Biochemist: What is the target, and where does the binder sit?

Structural biologist: It is a putative anti-sigma regulatory factor, a serine/threonine protein kinase from Thermomonosporaceae, possibly just one domain of it. A nanobody sits against its beta strands and adjoining loops. All structures and binding outcomes here are computed rather than measured.

Biochemist: We number each chain sequentially, without an antibody scheme.

The target reads: MSWIPLGARTVPADPACVRPVRRWLAGLLAGRSPCVREITDDAVLLLSETLTNAVRYGSGPTVTCSVALLPDALHIEVTNRAGATLPHFVHDADAEHGRGLPILDALARAWGYRVLLQDHLSVWCEIETGRGR

The starting nanobody, our current lead, reads: QVKLEESGGGLVQAGRSLRLSCAASEHIESLYGMGWFRQAPGKERESVAVIRILADITSYADSVKGRFTISRDNAKKTLYLQMNSLKPEDTAVYYCAAERLPPRDFDSWGQGTQVTVSS

Is a candidate with p.Leu54Lys, p.Leu101Ile and p.Pro103Val better, worse or the same at binding?

Structural biologist: Far worse, by prediction. In the lead, CDR2's Leu54 lies against target Trp3, Pro5, Gly7, Ala8 and Ser66. In CDR3, Leu101 meets target Ser2 and Trp3, while Pro103 touches target Trp124 and makes a backbone hydrogen bond to Arg114. The candidate cannot be placed reliably, and no single mutation can be blamed.

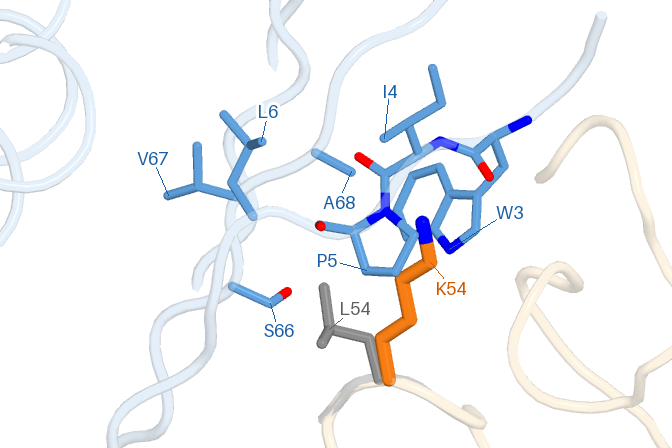
Mutation p.Leu54Lys is overlaid on the earlier pose, old side chain gray and new orange, with target residues including Trp3, Pro5 and Ser66 in blue. Throughout, dashed lines are the polar contacts of just the one model drawn; the description keeps to bonds found in a majority of the models.

Biochemist: In what direction, if any, do p.Leu54Ile, p.Ile57Asn and p.Arg104Tyr move binding?

Structural biologist: Sharply downward, as modelled. The lead's Ile57, in CDR2, rests on target Thr64 and Thr79, and its Arg104, in CDR3, has a backbone hydrogen bond to target Arg114. No dependable arrangement emerges to show what the replacements do.

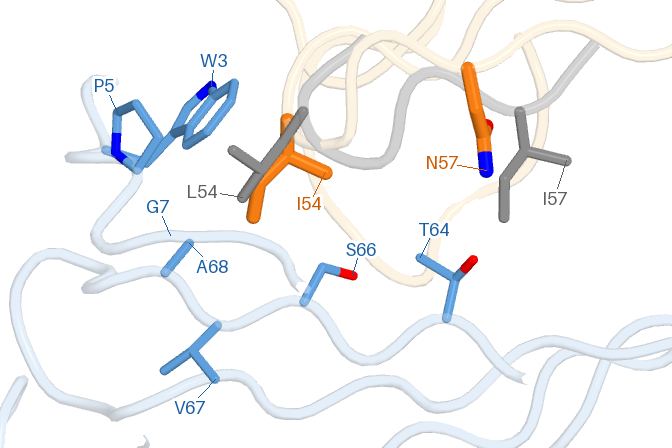
Mutations p.Leu54Ile and p.Ile57Asn appear with target Trp3, Pro5, Thr64 and Ser66.

Biochemist: Do p.Arg52Pro, p.Ala55Val and p.Leu101Ile make a better or a worse binder?

Structural biologist: A much worse predicted binder, with no trustworthy placement. CDR2's Arg52 originally forms a salt bridge with target Glu77, hydrogen-bonds to Ser122 and touches Leu116, while binder Ala55 only grazes the target. Proline might distort the loop, but its effect is not isolated.

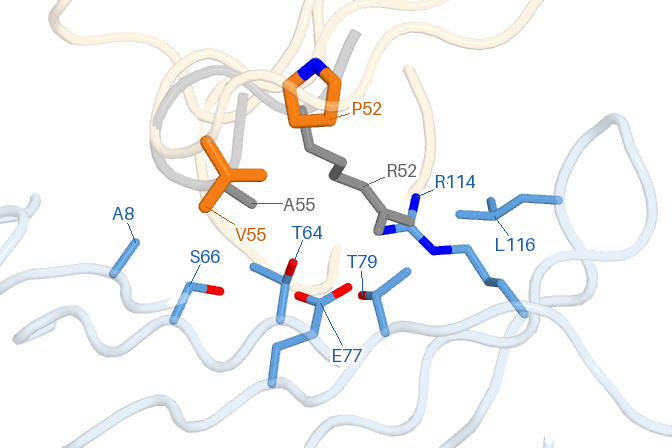
Mutations p.Arg52Pro and p.Ala55Val appear with target Ala8, Glu77 and Leu116.

Biochemist: Is p.Ile57Ser alone better, worse or the same?

Structural biologist: Worse, in the prediction. Serine loses the packing against target Thr64 and Thr79, probably because it is too small. Binder Ser30 and Arg100 gain backbone hydrogen bonds to target Trp3, which apparently do not compensate.

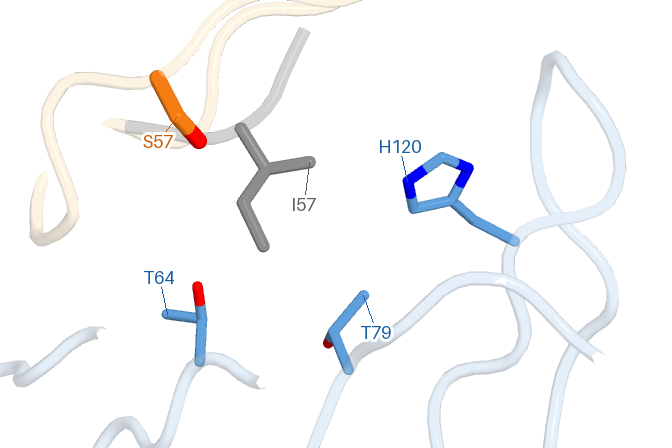
Mutation p.Ile57Ser is shown with target Thr64, Thr79 and His120.

Biochemist: Which way do p.Leu54His, p.Ile57Val and p.Pro103Ala move binding?

Structural biologist: Predicted binding goes steeply downward. Nonpolar side chains that rest on the target become smaller or more polar, which may weaken packing, but the new complex is too uncertain to interpret.

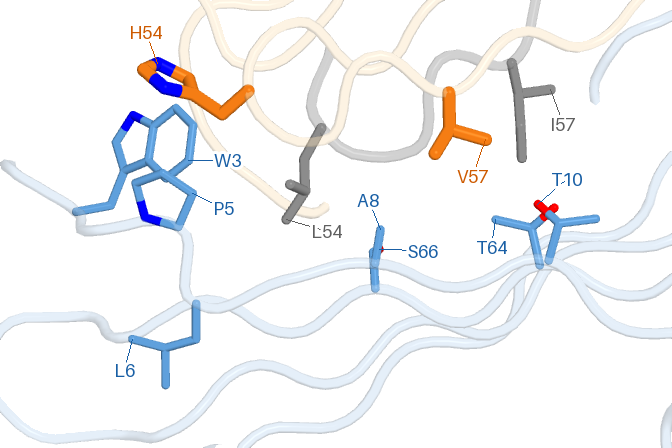
Mutations p.Leu54His and p.Ile57Val appear with target Trp3, Pro5 and Thr64.

Biochemist: Does p.Leu54Asn give a better or a worse binder?

Structural biologist: A worse one, as computed. Asparagine hydrogen-bonds to the backbone of target Val67, but keeps only Pro5 among leucine's packing partners. This patch seems to value broad nonpolar coverage over a polar bond.

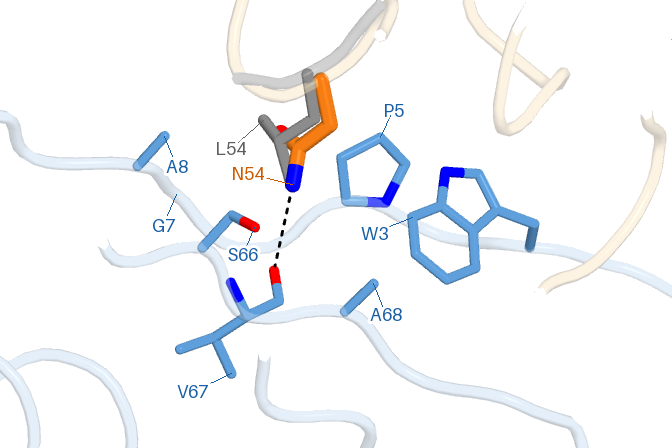
Mutation p.Leu54Asn is shown with target Pro5, Ser66 and Val67.

Biochemist: Is the candidate with p.Glu99Asp, p.Pro102Lys and p.Arg104Gln better, worse or the same?

Structural biologist: It is predicted to be far worse. In the lead's CDR3, Glu99 forms a salt bridge with target Arg114, and Pro102 nestles against target Trp3 and His75. Shorter aspartate or flexible lysine could disturb these contacts, but there is no credible pose to tell us.

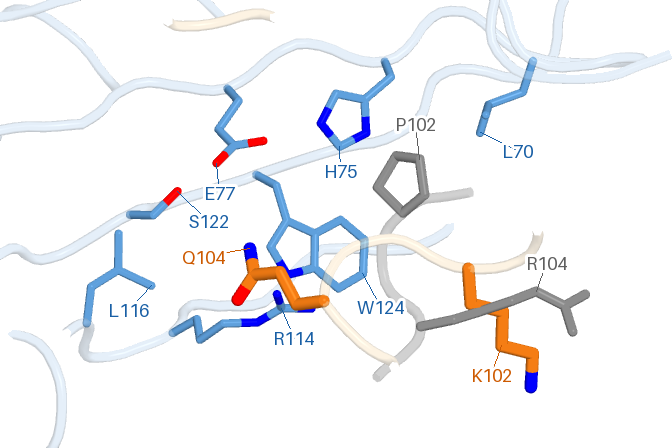
Mutations p.Arg104Gln and p.Pro102Lys are overlaid on the earlier pose, with target His75, Arg114 and Trp124.

Biochemist: In what direction does p.Leu54Val take binding?

Structural biologist: Far downward, in the model. Valine retains target Trp3 and Pro5 but loses Gly7, Ala8 and Ser66. Since it fares even worse than asparagine, leucine's reach and shape probably matter beyond its hydrophobicity.

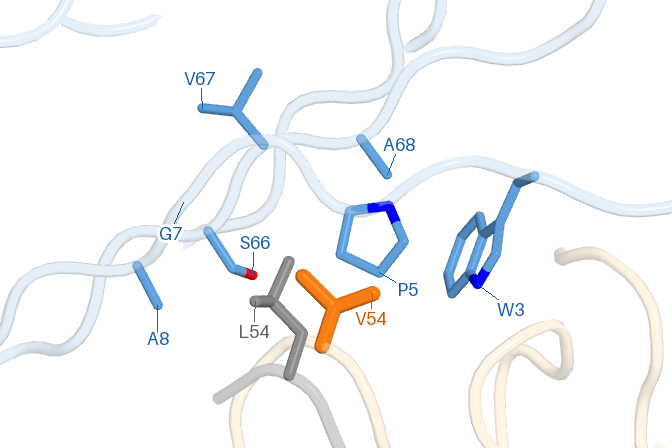
Mutation p.Leu54Val appears with target Trp3, Pro5, Ala8 and Ser66.

Biochemist: Does p.Tyr32Glu make the binder better or worse?

Structural biologist: A much worse binder is expected, and its position is unresolved. CDR1's Tyr32 lies against target Trp3 and Glu77, hydrogen-bonding to the latter. Glutamate removes the ring and would plausibly repel Glu77.

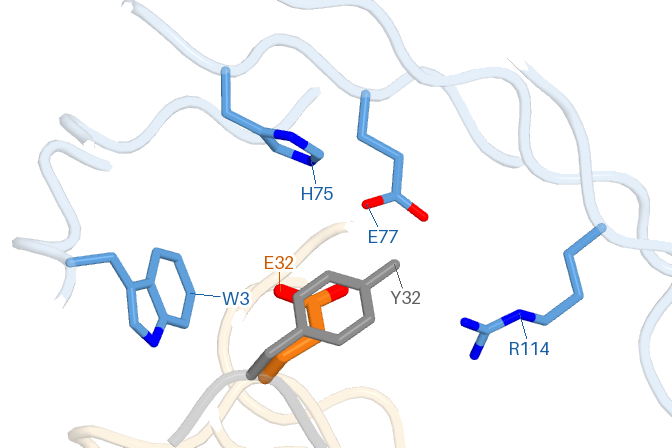
Mutation p.Tyr32Glu is shown with target Trp3, His75, Glu77 and Arg114.

Biochemist: Is p.Pro102Ser better, worse or the same?

Structural biologist: Far worse, computationally, with no reliable docking. Proline's ring fits against target Trp3 and His75 and restricts the binder's backbone, so serine may cost both packing and loop shape.

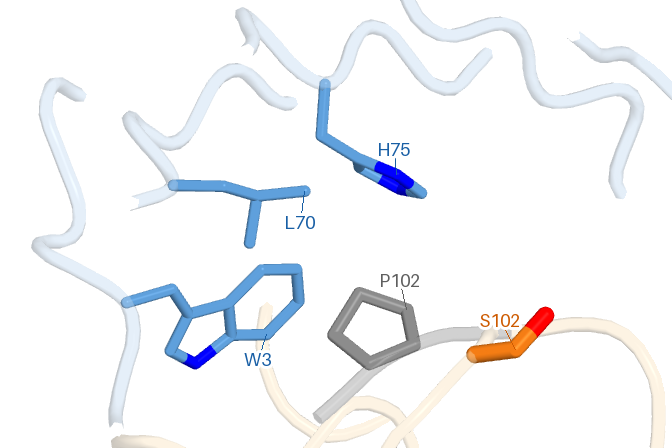
Mutation p.Pro102Ser appears with target Trp3, Leu70 and His75.

Biochemist: Which way does p.Tyr32Asp shift binding?

Structural biologist: Strongly downward, by prediction. Like glutamate, aspartate leaves no convincing pose, again consistent with losing the aromatic ring and putting an acid near target Glu77.

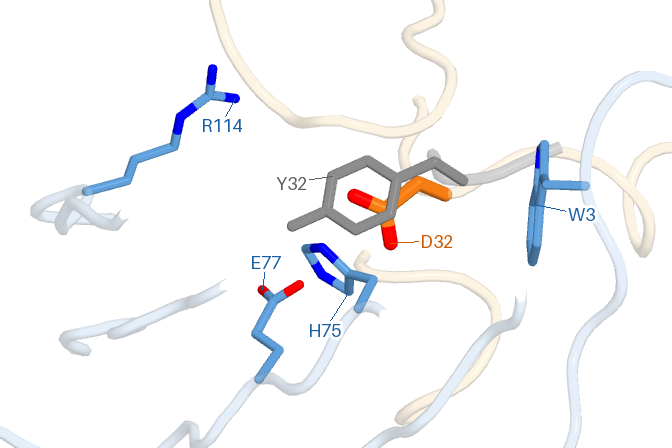
Mutation p.Tyr32Asp is shown with target Trp3, His75, Glu77 and Arg114.

Biochemist: Does p.Leu101Lys yield a better or a worse binder?

Structural biologist: A better predicted binder, which becomes the current lead. Lysine trades leucine's contacts with target Ser2 and Trp3 for Leu70, presumably using its hydrocarbon stem. Target His120 also gains packing from binder Ile57 and a hydrogen bond from binder Ser59, so the benefit may be indirect.

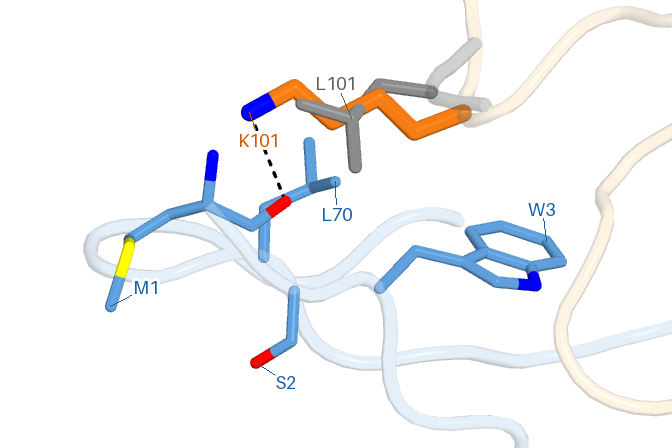
Mutation p.Leu101Lys appears with target Ser2, Trp3 and Leu70.

Biochemist: Is adding p.Arg52Leu better, worse or the same?

Structural biologist: Better, as modelled, so the current lead now carries both mutations. Leucine keeps the contact with target Leu116 and gives up the salt bridge to Glu77. Arginine also sits close to target Arg114, and relieving that repulsion may outweigh the lost bridge.

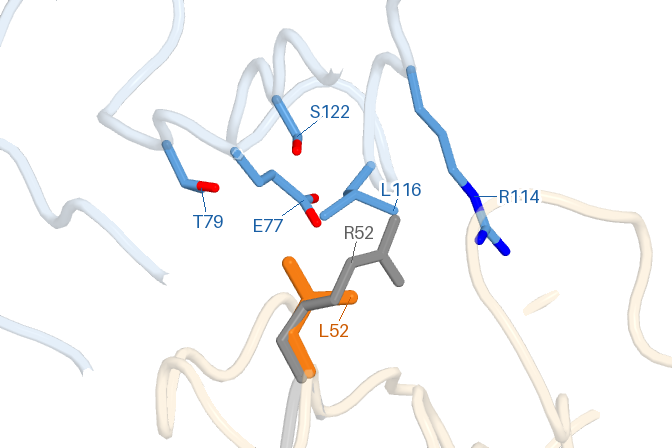
Mutation p.Arg52Leu is shown with target Glu77, Arg114 and Leu116.

Biochemist: In what direction, if any, does p.Glu29Ser move binding?

Structural biologist: No direction; predicted binding stays about level, and the current lead stands. This CDR1 position seems peripheral, brushing target Pro5 as glutamate and Trp3 as serine. New hydrogen bonds, from binder Ser30 and Arg100 to target Trp3 and from binder Tyr32 to target His75, bring no evident benefit.

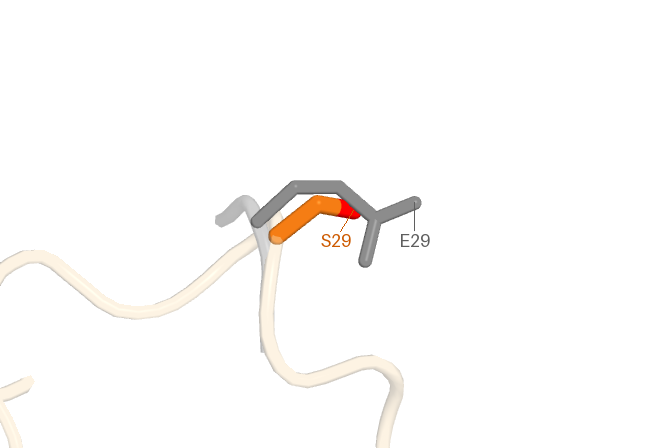
Mutation p.Glu29Ser is shown with no target residue near enough to draw.

Biochemist: Do p.Val50Met, p.Pro103Ile and p.Phe106Asp make a better or a worse binder?

Structural biologist: A far worse one, by prediction. Binder position 50, in CDR2, still meets target Leu117, and 103 still meets Trp124, while 106, in CDR3, loses its faint touch on target Arg114. Binder Pro102 swaps target Trp3 for Trp124, and framework Tyr60 loses a backbone hydrogen bond to target Asp119. That suggests a shifted interface, without singling out a mutation.

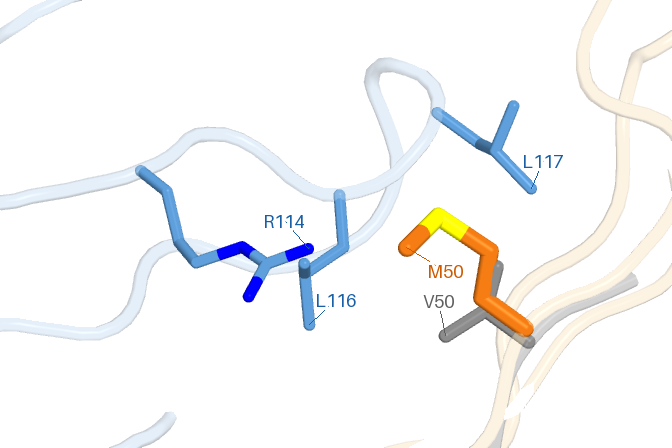
Mutation p.Val50Met appears with target Arg114, Leu116 and Leu117.

Biochemist: Is the candidate with p.Thr58Lys, p.Lys101Leu and p.Pro103Ser better, worse or the same?

Structural biologist: Better, as computed, and it becomes the current lead. Lys101 has no stable target contact in the preceding lead, and the restored leucine regains target Trp3. Ser103 gives up target Trp124, while CDR2's position 58 only skims target Asp119 and His120 either way. The regained packing may help, but the mutations share the credit.

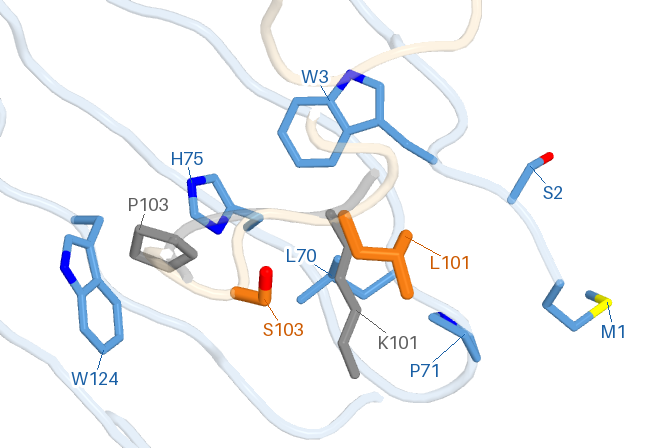
Mutations p.Lys101Leu and p.Pro103Ser appear with target Trp3, Leu70 and Trp124.

Biochemist: Which design is best overall?

Structural biologist: That one, with a confidently modelled interface and far better predicted binding than the start. It carries p.Arg52Leu, p.Thr58Lys and p.Pro103Ser, with position 101 back at leucine.

Its sequence is: QVKLEESGGGLVQAGRSLRLSCAASEHIESLYGMGWFRQAPGKERESVAVILILADIKSYADSVKGRFTISRDNAKKTLYLQMNSLKPEDTAVYYCAAERLPSRDFDSWGQGTQVTVSS

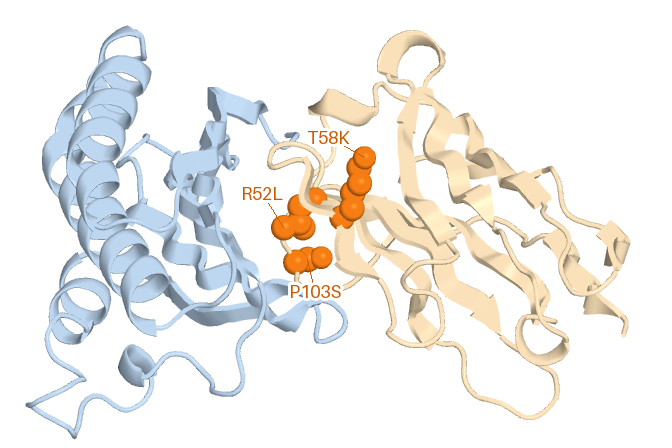
The whole final complex has the target in pale blue and the binder in pale orange, with side chains that differ from the start as orange spheres.

Biochemist: So what does this target want from a binder?

Structural biologist: The predictions favor surrounding target Trp3 with the binder's aromatic Tyr32, rigid Pro102 and nonpolar Leu101, although lysine at 101 helps in one background. Along the strands, they favor leucine at 54, bulky isoleucine at 57, and leucine over arginine at 52, beside target Leu116 and Arg114.

In the best model, binder Ser47, Val50 and Ser59 cover target Leu117, and binder Ser59 and Tyr60 hydrogen-bond to target His120 and Asp119, respectively. Salt bridges join binder Glu99 to target Arg114 and binder Lys65 to target Asp119, though none of these supporting positions is tested alone.

The predictions argue against acids at 32, valine or asparagine at 54, and serine at 57 or 102. Overall, they favor keeping well-fitted nonpolar packing over trading it for extra hydrogen bonds.